Mutating a nanobody against an anti-sigma factor antagonist

The target was an anti-sigma factor antagonist from Verrucomicrobiota, possibly a single domain of that protein. All structures and outcomes here were computed, and none was measured.

Target sequence: MQITKSEQGSWVVLTLVGKLDNTGAAELEAALLPLLTGGSVVLDFTEIEYVASSGFRALMVGLKQQTANQGRFVLAAMSEPVRRFFDIAGLGRVFKIVNTVQSVVDGGV

Starting nanobody: QVQLQESGGGLVQPGGSLRLSCAASGRIPDGALTSWFRQAPGKEREFVATADRDGDFAFYADSVQGRFTVSRDNAKNTVYLQMNSLKPEDTAVYYCAIVGLGYHRGIIAYWGQGTQVTVSS

Co-folded model of the target and the binder:
Amino acid sequence: MQITKSEQGSWVVLTLVGKLDNTGAAELEAALLPLLTGGSVVLDFTEIEYVASSGFRALMVGLKQQTANQGRFVLAAMSEPVRRFFDIAGLGRVFKIVNTVQSVVDGGV
Amino acid sequence: QVQLQESGGGLVQPGGSLRLSCAASGRIPDGALTSWFRQAPGKEREFVATADRDGDFAFYADSVQGRFTVSRDNAKNTVYLQMNSLKPEDTAVYYCAIVGLGYHRGIIAYWGQGTQVTVSS
């Protein structure tokens, strides 16, 4: 999985490309760790093809740590199948999920 | 194709405990989650807990946090929900589900038939 970090306003944007499988989840968790400091982080799922259960673990680490640090942790731009997977798994209301990265940057969460 | 069978439901007094089992027949897809849901009469199905296959991750609804615990026996292809300090509000039919995402962007979801839990004096 390719992970690209950028900044837009006060938001750190992580652009994710490929598969959030066991390897991708480990890569995501490593990329997230230095960012979980109480700032504002948004993950761009535009190019995510697949999410496995290990991906949910990495995302929950991010959410729990940012919550503890009073930071923001937002997921953006999921395809319909990925979003439905979150919903049927019972995690669709756990995360702040928005349609586009732009909506987060423009209006806050 | 996976078939799920819940068991362990029953009638219990407030403050009591039950352990639900969700036994899977067939191969559980790699990367799938096992989730527990419940549905009380006249209410919508409510998330209870989810856990990954490897047992390193579990997440609980706020209403059950600290009282319910998910565990797993991979040799038996079975997931458990330990329910402690049960309250009348926990009365529902409990369902397990195995949920994953296929490589063709399709949802893979298998549901059990449900087991009744009744918490009453």
């Amino acid at each position: 999985m390719q992970i690209t970090k950028s900044e837009q306003g006060s938001w750190v944007v992580l652009t994710l490309v490929g598969k959030l499988d066991n390897t991708g989840a480990a890569e995501l968790e490593a990329a997230l760790l230095p960012l979980l400091t109480g700032g504002s982080v948004v993950l761009d799922f535009t190019e995510i093809e697949y999410v496995a259960s290990s991906g949910f673990r990495a995302l929950m680490v991010g959410l729990k740590q940012q919550t503890a640090n009073q930071g923001r942790f937002v997921l953006a731009a999921m395809s319909e199948p990925v979003r439905r997977f979150f919903d049927i798994a019972g995690l669709g209301r756990v995360f702040k999920i928005v349609n586009t990265v732009q909506s987060v940057v423009d209006g806050g969460v | 194709q996976v078939q799920l069978q819940e068991s362990g439901g029953g009638l219990v007094q407030p403050g009591g405990s039950l352990r639900l089992s969700c036994a899977a027949s067939g191969r559980i897809p790699d990367g799938a989650l096992t989730s527990w849901f419940r549905q009380a009469p006249g209410k919508e199905r409510e998330f209870v807990a989810t856990a990954d296959r490897d047992g390193d991750f579990a997440f609980y609804a706020d209403s059950v946090q600290g009282r319910f615990t998910v565990s797993r026996d991979n040799a038996k292809n079975t997931v458990y929900l330990q329910m402690n300090s049960l309250k009348p509000e926990d009365t529902a039919v409990y369902y397990c589900a195995i949920v994953g995402l296929g490589y063709h962007r399709g949802i893979i979801a298998y549901w059990g038939q449900g087991t009744q839990v009744t918490v009453s004096s």

Residues are numbered sequentially along each chain, without an antibody numbering scheme. The binder sat against a largely helical surface. Its CDR1 met target S53, F56 and A89, its CDR2 lay along F56, R57, M60, L91 and V94, and its CDR3 covered Y50 and the helix bearing P81, F85 and I88. Two framework phenylalanines rested on target G90. Each variant was made from the template, meaning the best design so far, and compared with it.

1. L33F, T50I and L101P changed binder residues touching target S53 and F56, L91, and the patch around F85, respectively. The variant's predicted hold on the target was weaker. No reliable pose emerged, so the contacts could not single out a cause.

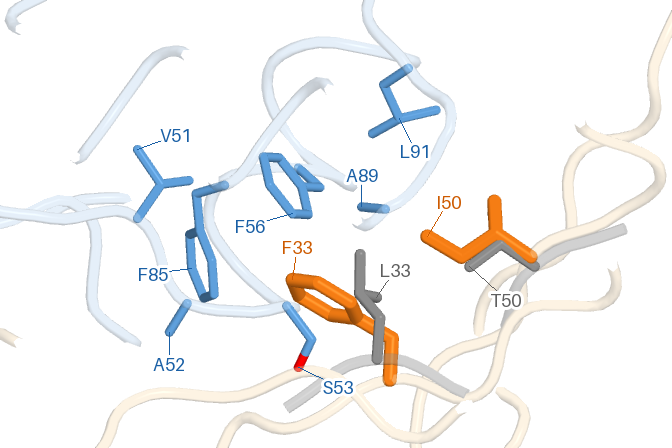
L33F and T50I near target S53, F56 and L91, with old side chains gray, new ones orange and target residues blue. Here and below, any dashes link polar atoms that lie close in one sampled model; the description keeps to bonds found in a majority of the models.

2. F59W enlarged a CDR2 ring that lay against target M60, L91 and V94. Predicted binding stayed put. Tryptophan kept the same partners, suggesting that the patch had room for a larger ring but little use for it. Hydrogen bonds gained elsewhere brought no net benefit.

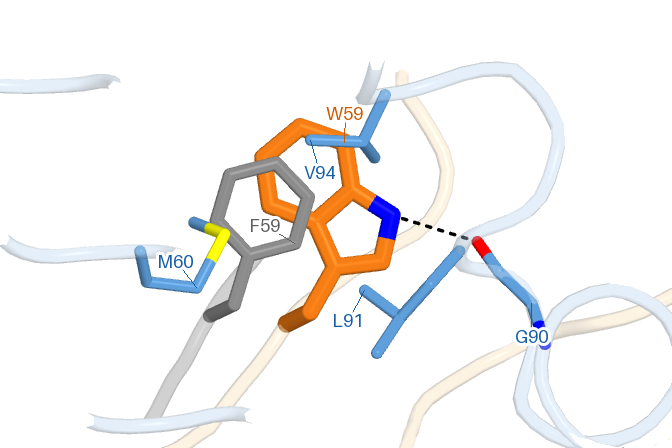
F59W with target M60, L91 and V94.

3. L101M replaced a CDR3 leucine nestled among target Y50, P81, V82 and F85. The variant came out ahead of the template in the predictions. Methionine kept those contacts and added target V51, probably because its longer, unbranched chain reached further into the hydrophobic pocket. L101M was carried forward.

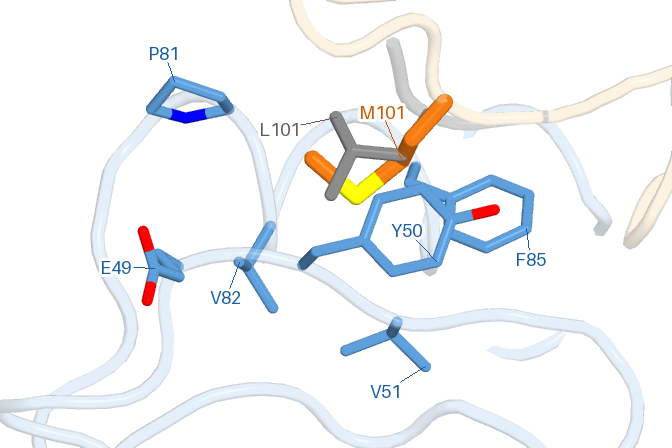
L101M among target Y50, V51, P81, V82 and F85.

4. A32Y, V99I and G100R came together. Binder A32 had grazed target S53, V99 had touched F85, I88 and A89, and G100 had skimmed F85. The modelled hold was weaker. Binder R100 hydrogen-bonded to target Y50, but I99 lost target A89, and binder G31 lost its backbone hydrogen bond to target S53. Any of the mutations could have contributed.

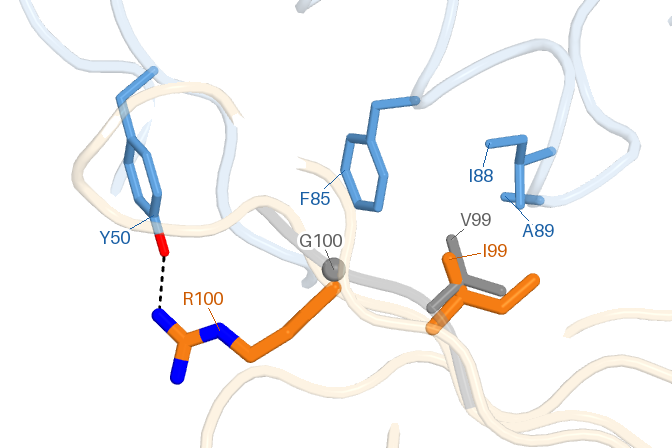
V99I and G100R with target Y50, F85, I88 and A89.

5. A32Y and G100R were repeated without V99I, replacing only the small residues near target S53 and F85. Predicted binding went down. Binder R100 again bonded to target Y50, and the G31 backbone bond again disappeared. The setback therefore did not require V99I.

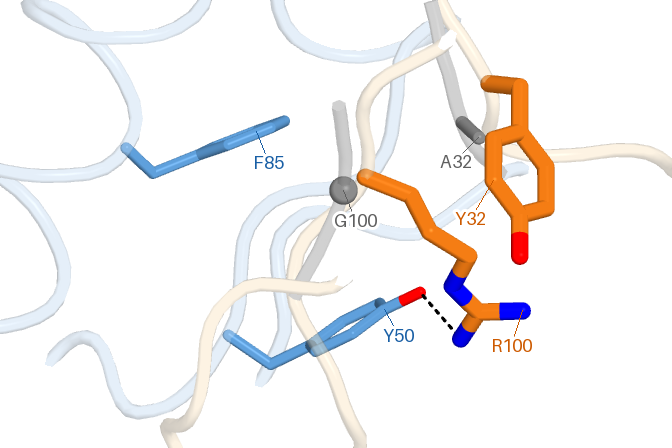
G100R and A32Y with target Y50 and F85.

6. G100R alone replaced the glycine beside target F85. The variant was computed to be level with the template. Arginine only brushed F85, and the binder's G31 bond survived. This implicated A32Y in the preceding losses, alone or with R100, perhaps because tyrosine's bulk shifted CDR1.

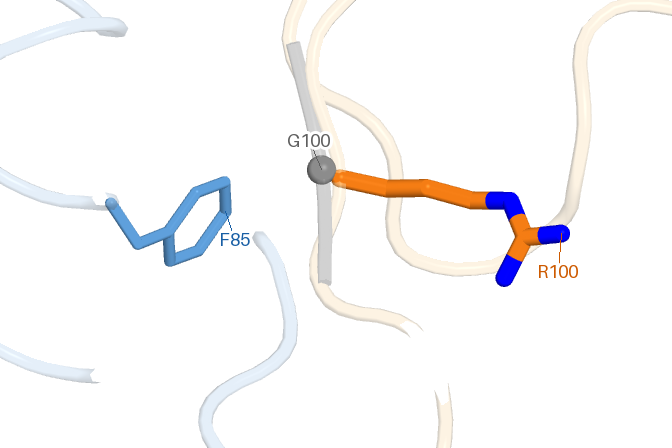
G100R beside target F85.

7. V99Y put a large ring where valine had met target F85, I88 and A89. The predicted hold was weaker. Tyrosine hydrogen-bonded to the backbone of I88 and A89, but binder S35 lost its own bond to A89. The ring probably crowded a space suited to valine.

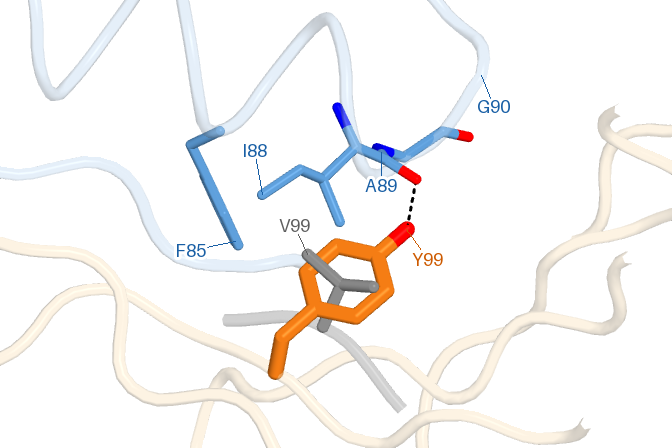
V99Y with target F85, I88 and A89.

8. F57L and F59Y altered two CDR2 rings, the first touching target F56, R57 and M60, the second M60, L91 and V94. Modelled binding stayed put. Leucine let go of target F56 and tyrosine of L91, while binder L33 and F47 picked up contacts that may have compensated.

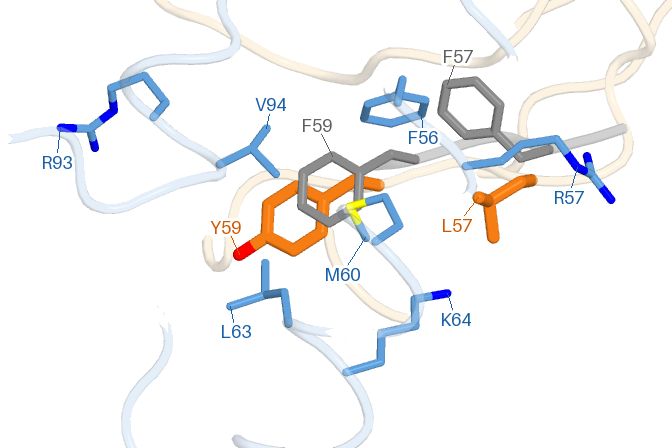
F57L and F59Y with target F56, R57, M60 and V94.

9. L33Q, F59I and M101N changed binder residues resting on target F56, M60 and the F85 pocket, respectively. The variant was predicted to fall far behind the template, and it had no dependable pose. Putting polar amides at two hydrophobic contacts was a plausible cause, though no mutation was isolated.

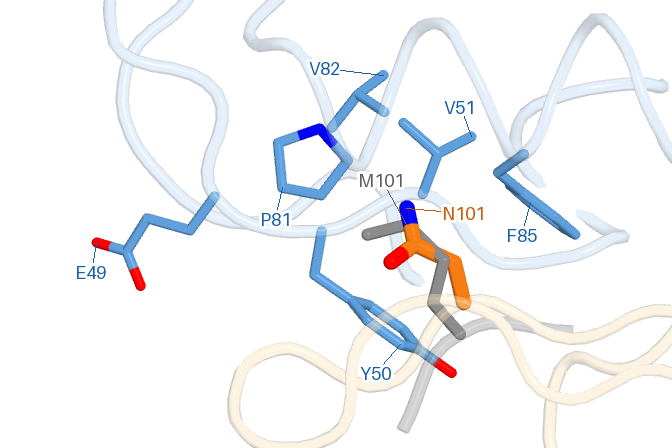
M101N with target Y50, V51, V82 and F85.

10. G31D, S35A and F57L were combined. Binder G31 and S35 had hydrogen-bonded to the backbone of target S53 and A89, and F57 had touched F56, R57 and M60. The computed hold was weaker. Aspartate kept the backbone bond and added target Y50 and A52, but alanine had no lasting contact and leucine retained only target R57. Losing the serine hydroxyl may have mattered.

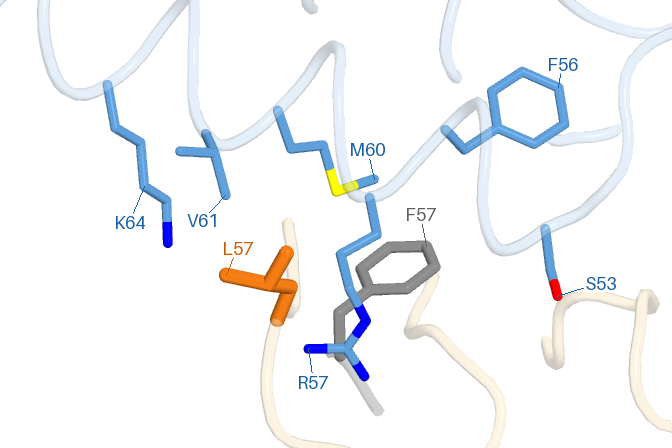
F57L with target F56, R57 and M60.

11. F57E and I107V changed the ring beside target F56, R57 and M60 and the isoleucine against R84, F85 and I88. Predicted binding went up. Glutamate still lay along target R57 and M60 and formed a salt bridge with K64, while valine kept isoleucine's partners. An acid plausibly suited this positively charged edge, although the mutations shared the credit. Both entered the template.

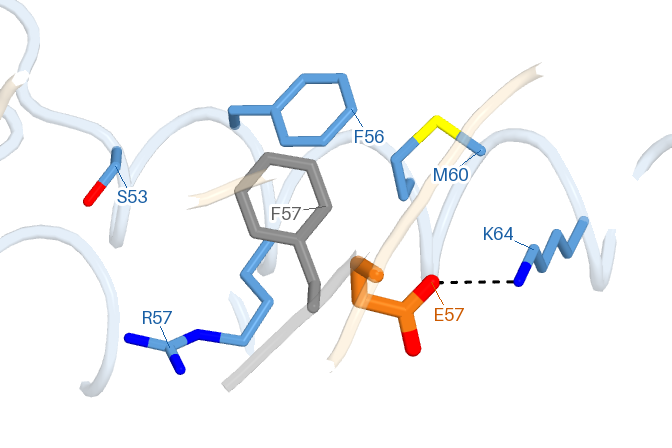
F57E with target R57, M60 and K64.

12. V99I and V107I each added a carbon to a binder valine touching target F85 and I88. The variant came out behind the template in the modelling. Both residues kept their partners, while binder T50 lost target L91. Extra bulk may have nudged the binder, but the contacts gave no clear explanation.

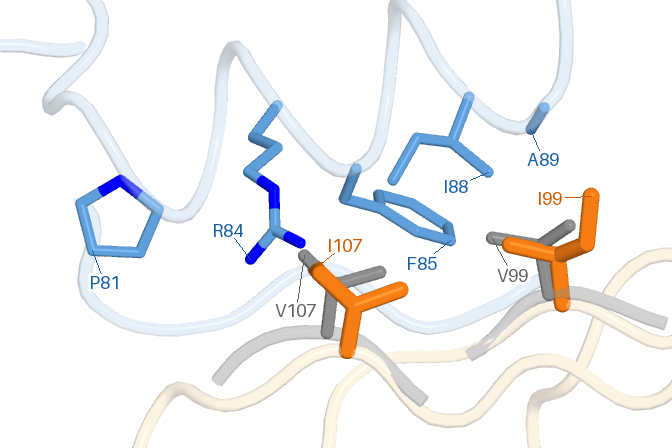
V107I and V99I with target R84, F85, I88 and A89.

13. T50S removed a methyl group from the CDR2 threonine touching target F56 and L91. The predicted hold was weaker. Serine only grazed target F56, A89 and L91, and binder D52 lost contact with F56. The methyl had probably helped fill a hydrophobic hollow.

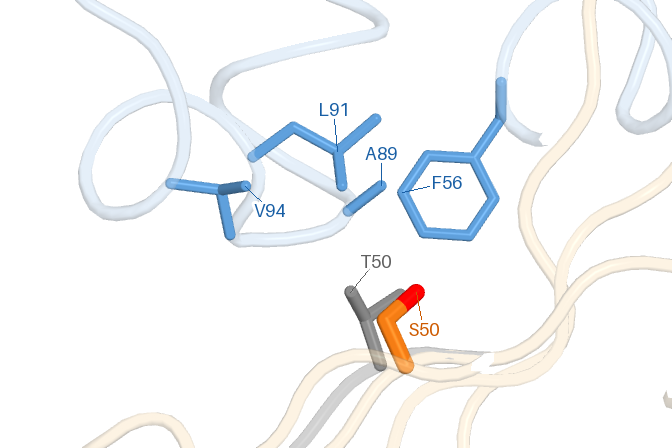
T50S with target F56, A89 and L91.

14. T50I, G100M and G102T replaced that threonine and two CDR3 glycines, G100 skimming target F85 and G102 without a stable partner. Computed binding went up. Isoleucine contacted target F56, A89 and L91, whereas M100 and T102 only brushed target F85 and Y50. Better filling of the hollow would fit the T50S result, but T50I was never isolated and had also been in the weaker first variant, with different companions. All three were kept.

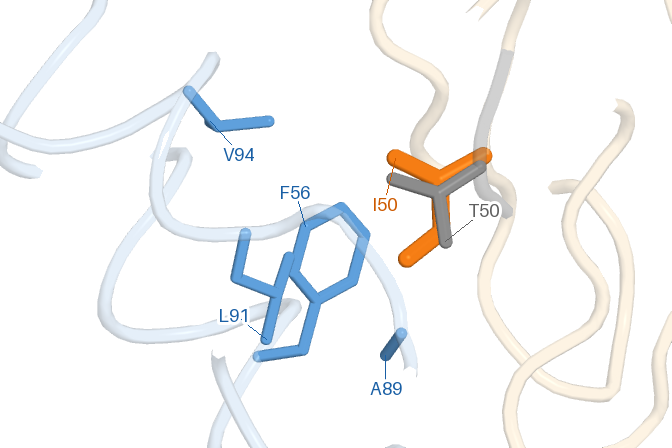
T50I with target F56, A89 and L91.

15. E57F and Y103R replaced the glutamate paired with target K64 and a tyrosine lightly touching target Y50. The variant was predicted to trail the template. Phenylalanine met target R57 and V61 but gave up M60 and the salt bridge, a likely cost. Arginine stayed at the fringe of Y50.

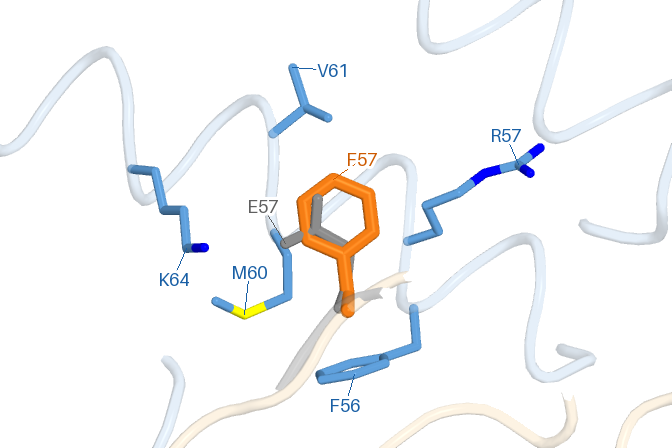
E57F with target R57, M60, V61 and K64.

16. G31L, D52Y and V99I enlarged binder residues that met target S53, F56, and the F85 helix, respectively. The modelled hold was far weaker. Leucine and isoleucine kept the old contacts and tyrosine spread across target S53, F56 and R57, while binder R53 lost a backbone hydrogen bond to target S53. Crowding was plausible, but its source could not be assigned.

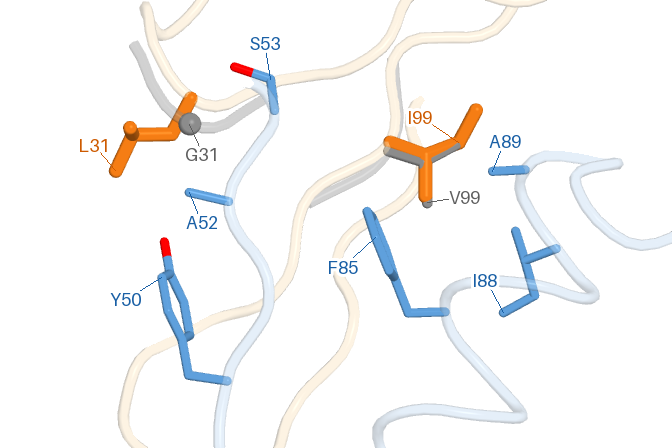
V99I and G31L with target S53, F85, I88 and A89.

17. Y103R alone replaced the tyrosine at the edge of target Y50. Predicted binding stayed put. Arginine lay against Y50 but approached the like-charged target K19, effects that may have cancelled. This pointed to E57F as the likelier cause of the loss in variant 15.

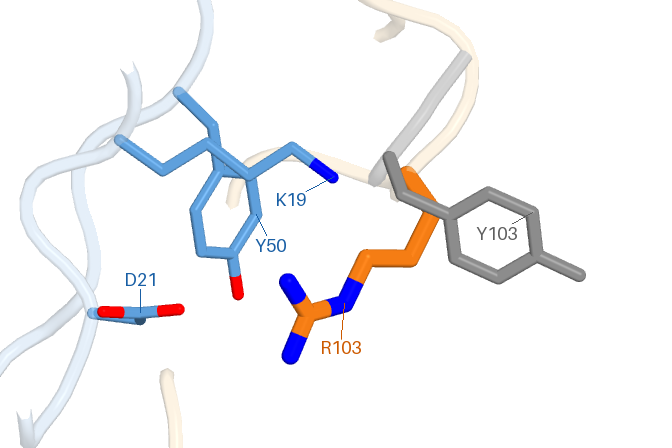
Y103R with target K19 and Y50.

The best design was variant 14, carrying T50I, F57E, G100M, L101M, G102T and I107V. It was predicted to bind far better than the starting nanobody, with a confidently modelled interface.

Final sequence: QVQLQESGGGLVQPGGSLRLSCAASGRIPDGALTSWFRQAPGKEREFVAIADRDGDEAFYADSVQGRFTVSRDNAKNTVYLQMNSLKPEDTAVYYCAIVMMTYHRGVIAYWGQGTQVTVSS

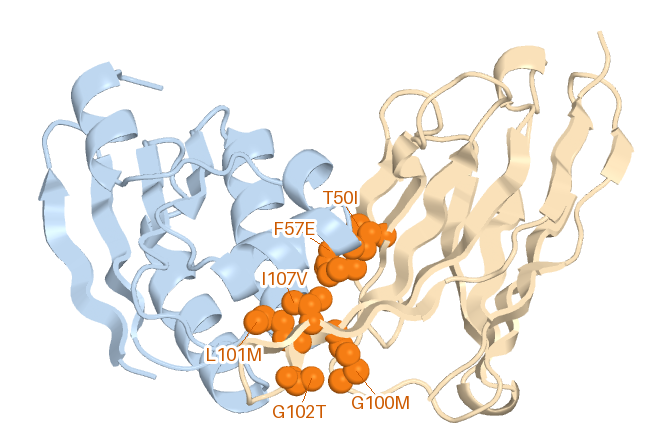
The final complex, with the target pale blue, the binder pale orange and the mutated side chains as orange spheres.

Against this target, the predictions favored well-fitted hydrophobic side chains bordered by a few polar contacts. At binder position 101, flexible methionine suited the pocket of target Y50, V51, P81, V82 and F85. Position 99 did best with valine against target F85, I88 and A89, since every variant enlarging it lost ground. With less certainty, the predictions favored isoleucine at 50 against target F56, A89 and L91, glutamate at 57 to pair with target K64, and valine at 107.

They also supported keeping binder L33 against target F56, an aromatic ring at 59 against target M60 and V94, and the hydrogen bonds from binder G31 and S35 to the target backbone. Binder positions 100 and 103 tolerated arginine without gain. The changes to avoid were serine at 50, extra bulk at 99 and probably at 32, and, on evidence from combined mutations only, polar residues at 33 and 101. Added contacts alone did not ensure stronger predicted binding.